Researcher: The target is YegJ, an uncharacterized Escherichia coli protein: MKKILLMLSLLFFTTAGFSEVSDTLVTGGYDKQAMSDAIKHARKETDKFIEVMNKKDADTFAVKAPITDHGRTEHFWLTDVTYSNGMFIGVISNDPGIVTNVEYGQEWKIKKEDISDWMYTRGDKIYGGYTIDPLLVTYPKEEADELRAKLVR

The starting design is a nanobody: EVQLVESGGRLVRTGGSLRLSCAASGSIRGIYSMGWFRQAPGKEREVVALISKLLNLAWHADFVKGRFTISRDNAKNTVYLQMNSLKPEDTAVYYCAALLGSSRVVYWGQGTQVTVSS

Here is the predicted structure of the unmutated complex.
């Protein structure tokens, strides 16, 4: 059965989605090695993200957290993020598609070393978010082009 | 608790332009997106445009594509709807909305009337 992308917001009322999707709802059609490399890249630069966040040198801050339930793992963007004592705390900002142990809007805590991505925004530009790149091929062309224009590489 | 205050609705001629604003006050923690719905007399309320809080990704209903543009000012927690090439069928009360998750509207504004005359 092909999963309708639970994309996520009303952006997807009439169409399968797109945008702020958890990785688990996109089960194919992207380069898995590129995703693995993006996660490694994000983890290598997490201290840079924390520095920007502590200085409040951007508009928004988010981290991506893998969450496991019933042997399956789904990745969630956490927003309104703070960092203290080696831990990020934020708010789950994707609807769950597979896991049943969390819900949208729930507070979630994760160790610094366990995140799968991070991003911050300045104006209309997105910094980090390396795991977005491999997923762009699964998006409709117009949405993918909009995201590419916002992503800073 | 979020309060939404719309402004900018008025009477305009066909072909004219109008910009609606929606200021959000209070805590927007956990809000996923904001946007605009409209309701014409005798019709159901329908979604017009949405913008996500995290990525500022915009979505527009097909009936307004190319004419309306949603945008957001993070610093002011304000969402705008630029409405161009207005038609009489755009006449409606326009409501600002804040959404939790992908589809749950949790806050509504009081609405602002847009009237497009020939």
């Amino acid at each position: 059965m092909k999963k309708i992308l639970l994309m996520l917001s009303l952006l997807f009322f009439t169409t399968a989605g797109f945008s702020e999707v958890s990785d688990t709802l996109v089960t194919g059609g992207y380069d898995k090695q590129a995703m693995s490399d993006a996660i490694k890249h994000a983890r290598k630069e997490t201290d840079k993200f924390i520095e920007v966040m502590n200085k409040k040198d951007a508009d928004t801050f988010a981290v991506k957290a893998p969450i496991t339930d019933h042997g399956r793992t789904e990745h969630f963007w956490l927003t309104d993020v703070t960092y203290s004592n080696g831990m990020f705390i934020g708010v789950i900002s994707n609807d769950p598609g597979i896991v049943t142990n969390v819900e949208y809007g729930q507070e979630w805590k994760i160790k610094k070393e366990d995140i799968s991505d991070w991003m911050y925004t300045r104006g209309d530009k997105i910094y980090g978010g390396y795991t977005i790149d491999p997923l762009l091929v699964t998006y409709p062309k117009e949405e993918a082009d909009e995201l590419r224009a916002k992503l800073v590489r | 608790e979020v309060q939404l205050v719309e402004s900018g609705g008025r009477l305009v001629r066909t072909g004219g332009s109008l910009r609606l604003s929606c200021a959000a006050s209070g805590s927007i923690r956990g809000i996923y997106s904001m946007g605009w719905f409209r309701q014409a007399p005798g019709k159901e309320r329908e979604v017009v445009a949405l913008i996500s809080k995290l990525l500022n990704l915009a979505w527009h209903a097909d009936f307004v594509k190319g004419r309306f543009t949603i945008s957001r000012d993070n610093a002011k927690n304000t969402v705008y709807l630029q409405m161009n090439s207005l038609k009489p069928e755009d006449t409606a009360v326009y409501y600002c909305a804040a959404l939790l998750g992908s589809s749950r509207v949790v806050y509504w504004g009081q609405g602002t009337q847009v009237t497009v005359s020939s």

How does it sit on the target?

Modeller: The prediction cannot place it with confidence. Every structure and outcome here is computed, and none is measured in a lab. Numbering runs sequentially along each chain rather than following an antibody scheme.

Researcher: Does asparagine 56 to glycine, in the binder's CDR2, cost us any binding?

Modeller: No, it gains predicted binding and becomes the best design so far. The nanobody now takes a defined position, with its Gly56 grazing target Glu146 and Lys150. So little contact suggests that the benefit comes from removing a side chain or freeing the backbone to turn.

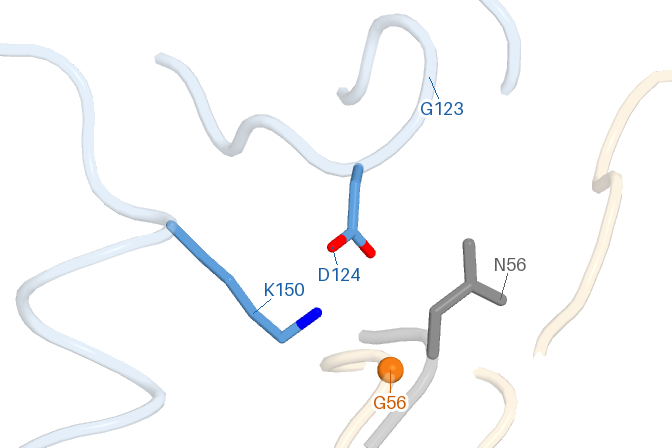
Asparagine 56 to glycine, with the old side chain gray, the new residue orange, and target Gly123, Asp124 and Lys150 blue. Here and below, any dashes link polar atoms that lie close in one sampled model; some don't hold up in repeat predictions, and the text doesn't count them.

Researcher: With Gly56 kept, might valine 105 to methionine, in CDR3, bind more poorly?

Modeller: No, predicted binding is similar, and valine stays. Neither side chain holds a steady contact with the target. The pose shifts, bringing binder Tyr32 and Ser33 against target Phe13 while Tyr32 leaves target Phe18, apparently an even trade.

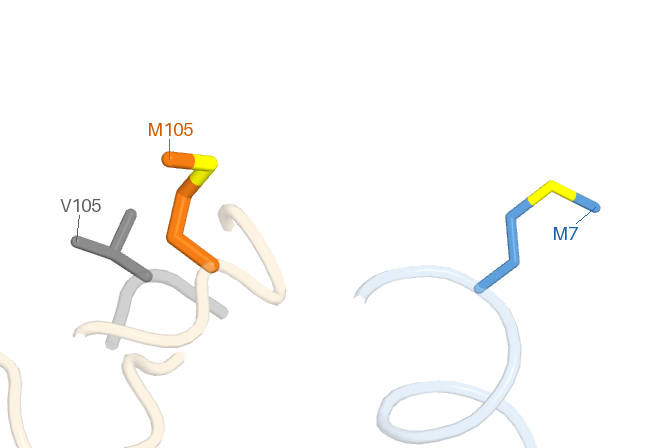
Valine 105 to methionine, with target Met7.

Researcher: Estimate whether valine 106 to tyrosine, also in CDR3, improves, impairs or maintains binding.

Modeller: It likely maintains predicted binding, and is not kept. Where valine has no steady contact, tyrosine lies against target Ser9, Leu10 and Phe13 and hydrogen-bonds to the backbone of Phe13 and Thr14. However, the binder's CDR1 loses its hydrogen bonds to target Tyr104, which may cancel the gain.

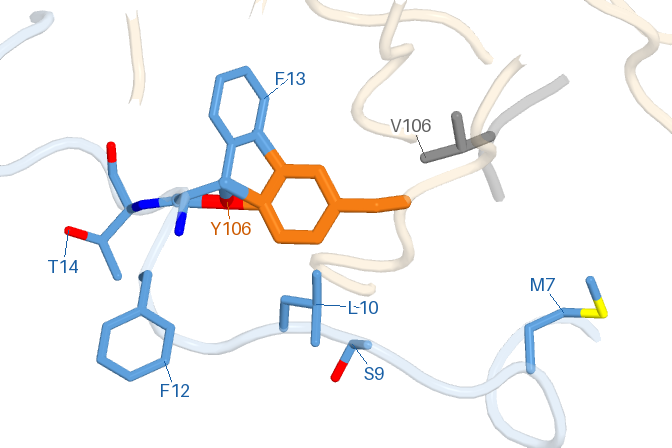
Valine 106 to tyrosine, with target Ser9, Leu10, Phe13 and Thr14.

Researcher: Should serine 102 to arginine, in CDR3, be considered a gain-of-binding substitution?

Modeller: No, it is predicted to be neutral, so serine stays. Both hydrogen-bond through their backbone to target Asp95. Arginine adds a salt bridge to that acid and a backbone hydrogen bond to target Glu20. The charges suit each other, but the shifted pose again costs the CDR1 bonds to target Tyr104 and puts binder Arg45 near the like-charged target Lys2.

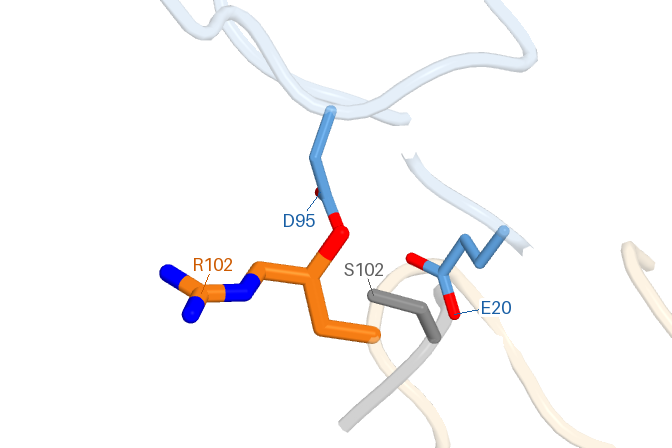
Serine 102 to arginine, with target Glu20 and Asp95.

Researcher: Tell me whether valine 105 to threonine improves the binder's affinity.

Modeller: No, predicted affinity is steady, and the best design so far stands. Threonine brings a hydroxyl and hydrogen-bonds to target Lys3, where valine has no lasting partner. Contacts are traded elsewhere, with binder Tyr32 moving from target Phe18 to Thr15 and Ser19.

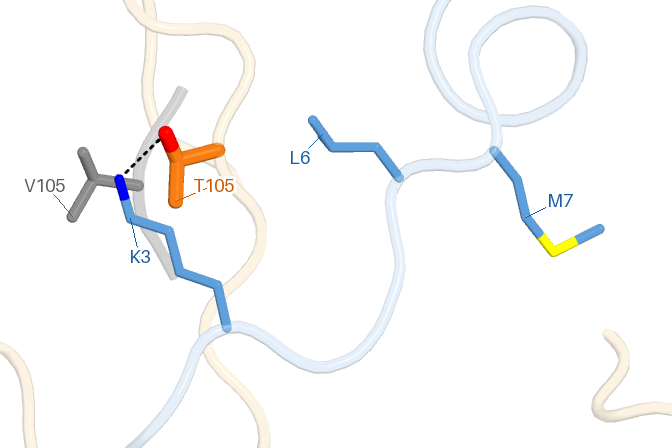
Valine 105 to threonine, with target Lys3, Leu6 and Met7.

Researcher: Does arginine 29 to tyrosine, in CDR1, cost us anything?

Modeller: No, modelled binding holds, though arginine stays. Arginine forms a salt bridge with target Asp80, whereas tyrosine finds no stable partner. Either that bridge is worth little, or new contacts compensate, such as hydrogen bonds from binder Ser33 to target Glu20.

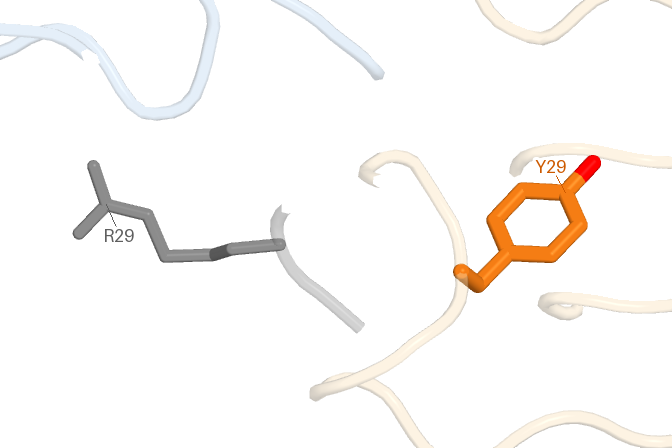
Arginine 29 to tyrosine, with the old binder laid onto the new pose and no target residue close enough to draw.

Researcher: Might leucine 57 to asparagine, in CDR2, weaken binding?

Modeller: Yes, poorer binding is expected, so leucine stays. It rests against Glu146 and Leu147 on a target helix, and with asparagine the nanobody can no longer be placed reliably. A polar amide is probably a poor replacement for that hydrophobic packing.

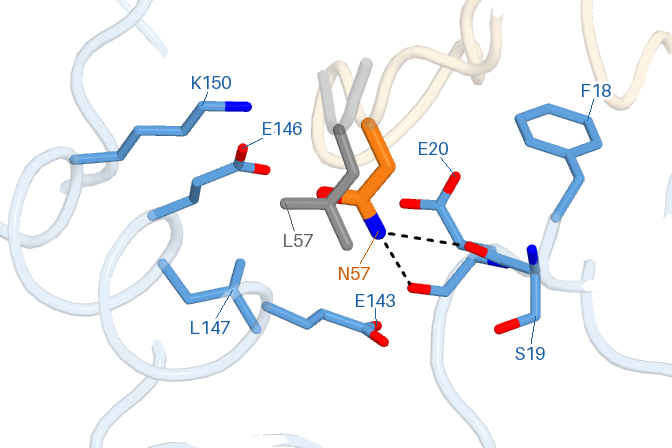
Leucine 57 to asparagine, with target Phe18, Glu20, Glu143, Glu146 and Leu147.

Researcher: What is your estimate for glycine 30 to lysine, in CDR1?

Modeller: It improves predicted binding and joins Gly56 in the best design so far. Glycine's backbone hydrogen-bonds to target Tyr104, while lysine only brushes Tyr104 and Gly105. In the new pose, binder Lys65 forms a salt bridge with target Glu142, and binder Ser102 bonds to the target's Tyr104 backbone. The benefit may therefore be indirect.

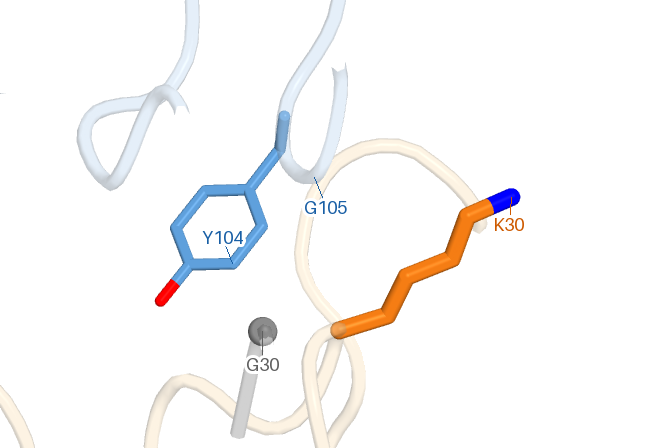
Glycine 30 to lysine, with target Tyr104 and Gly105.

Researcher: On that design, does arginine 29 to serine count as a gain?

Modeller: No, it loses predicted binding and is set aside. Arginine now only skims target Val91, Tyr104, Gly105 and Glu107, and serine makes similarly light contact nearby. Binder Ser102 loses its bond to target Tyr104, but binder Tyr32 gains one, so the contacts do not clearly explain the drop.

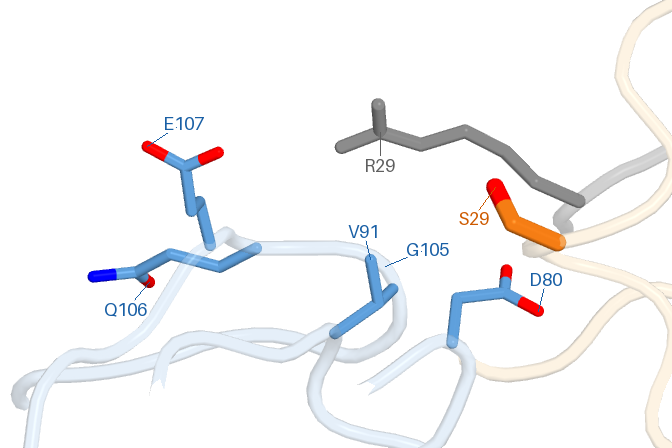
Arginine 29 to serine, with target Asp80, Val91, Gly105 and Glu107.

Researcher: Tell me whether leucine 54 to valine, in CDR2, improves affinity.

Modeller: No, predicted affinity probably drops, and leucine stays. Leucine nestles against target Glu20, Trp77 and Met119. Valine keeps the first two, adding a backbone hydrogen bond to Glu20, but meets target Ser93 instead of Met119. It may be too short to fill this largely hydrophobic site.

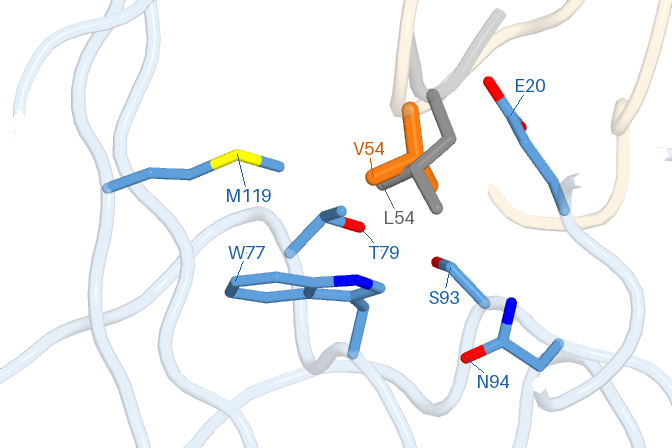
Leucine 54 to valine, with target Glu20, Trp77, Ser93 and Met119.

Researcher: Is there a cost in changing the binder's glycine 56 to asparagine again?

Modeller: Yes, predicted binding falls, so glycine stays. Both residues make only glancing contact with target Glu146 and Lys150, but with asparagine the pose moves and binder Ser52 loses its hydrogen bond to target Glu20. This fits the idea that glycine lets CDR2 seat properly.

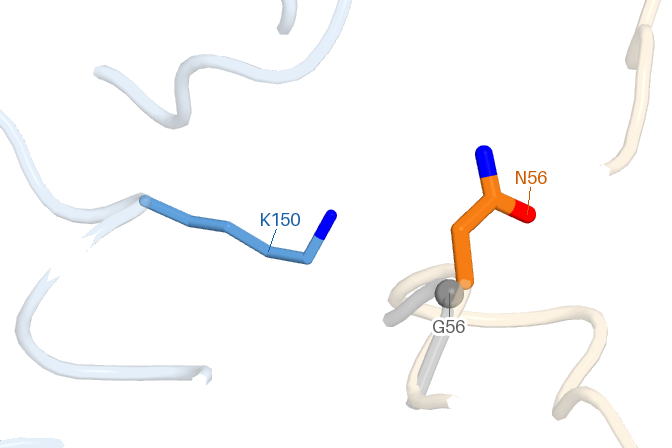
Glycine 56 to asparagine, with target Lys150.

Researcher: Might the binder do more poorly with leucine 54 to phenylalanine?

Modeller: Yes, weaker binding is expected, and leucine remains. The ring keeps leucine's partners and also reaches target Ala62 and Thr79. Yet binder Ser52 and Ser102 lose their hydrogen bonds to target Glu20 and Tyr104, respectively. The extra bulk may push the nanobody out of position.

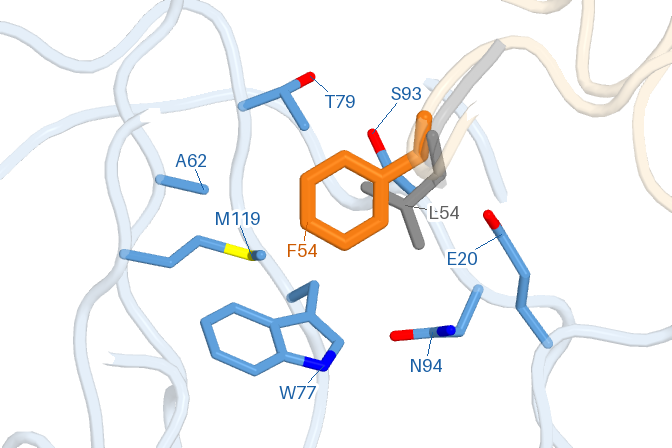
Leucine 54 to phenylalanine, with target Glu20, Ala62, Trp77, Thr79 and Met119.

Researcher: Estimate the effect of two binder substitutions together: arginine 29 to serine and valine 105 to threonine.

Modeller: Predicted binding improves greatly, and both enter the best design so far. Ser29 settles against target Val91, which arginine only grazes, while Thr105, like valine, has no steady contact. The pose shifts so that binder Phe37 meets target Ser9 and Phe13, and binder Tyr32 hydrogen-bonds to the target's Phe18 backbone.

Neither substitution can take the credit alone. Ser29 by itself does worse on the same design, and Thr105 is neutral in its trial without Lys30. Their effects appear to depend on the rest of the sequence.

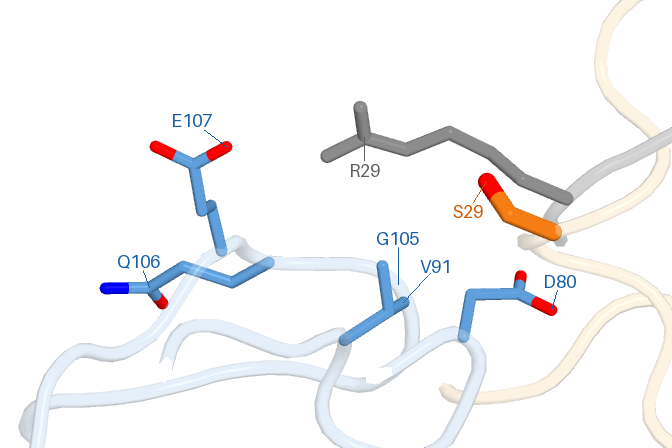
Arginine 29 to serine within the paired substitution, with target Asp80, Val91, Gly105 and Glu107.

Researcher: With both kept, should the binder's leucine 54 to threonine be considered a gain?

Modeller: No, it brings a large predicted loss and is dropped. Leucine still lies against target Glu20, Trp77 and Met119, whereas the threonine variant has no dependable pose. Threonine is short like valine and polar too, which probably suits this site even less.

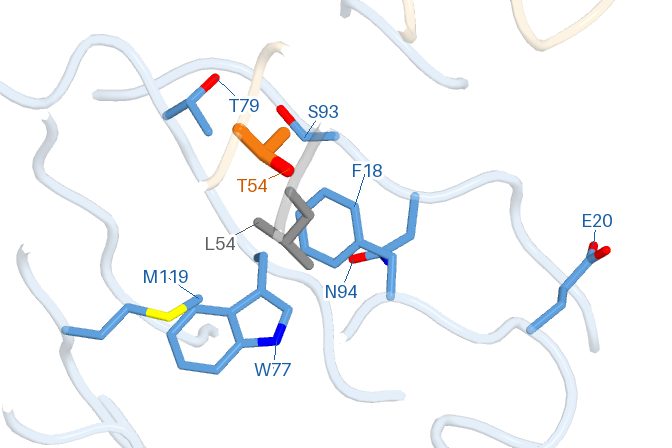
Leucine 54 to threonine, with target Glu20, Trp77 and Met119.

Researcher: Tell me whether leucine 57 to tryptophan improves the binder's affinity.

Modeller: No, predicted affinity drops sharply, so leucine stays. It now sits between target Phe18 and Glu20 and the helix bearing Glu143, Glu146 and Leu147. With tryptophan, the prediction cannot settle on a placement. The large ring is plausibly too bulky for that space.

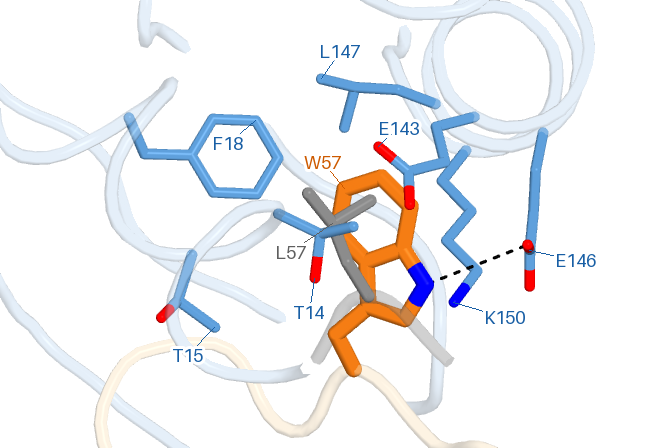
Leucine 57 to tryptophan, with target Phe18, Glu143, Glu146 and Leu147.

Researcher: Which design ranks highest overall?

Modeller: The one carrying Ser29, Lys30, Gly56 and Thr105: EVQLVESGGRLVRTGGSLRLSCAASGSISKIYSMGWFRQAPGKEREVVALISKLLGLAWHADFVKGRFTISRDNAKNTVYLQMNSLKPEDTAVYYCAALLGSSRTVYWGQGTQVTVSS

It is predicted to bind far better than the start, with moderate confidence in its interface.

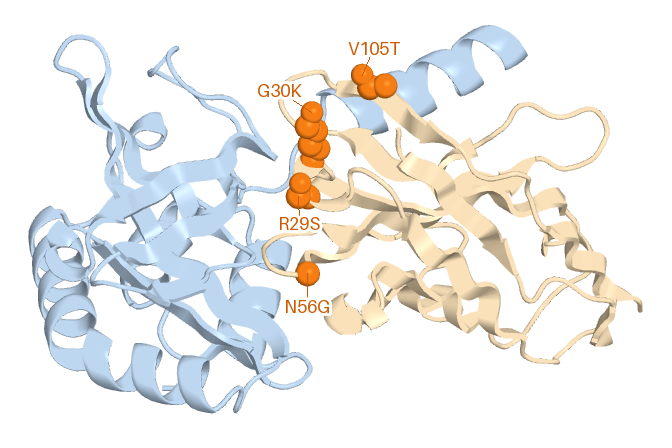
The whole final complex, with the target pale blue, the binder pale orange and the side chains that differ from the start as orange spheres.

Researcher: What does this target want from a binder?

Modeller: The predictions favor medium-sized hydrophobic side chains in CDR2: Leu54 against target Trp77 and Met119, and Leu57 against target Phe18 and Leu147. They favor glycine at binder position 56, in a loop whose Ser52 hydrogen-bonds to target Glu20.

In the final model, binder Phe37, Leu50, Trp59, Leu99 and Val106 cover the target's Phe12 and Phe13. Binder Tyr32 lies against target Phe18 and Tyr104, while binder Ser102 and Arg104 give target Asp95 hydrogen bonds and a salt bridge. Most of those positions are not varied here, so their importance is inferred. At the binder's edges, the predictions favor Lys30, and Ser29 together with Thr105.

They argue against shorter, polar or bulky aromatic replacements for Leu54 and Leu57, asparagine at 56, and Ser29 without its partner. Larger side chains at binder positions 102, 105 and 106 bring no predicted gain, so a new contact is best weighed against what the rest of the interface gives up.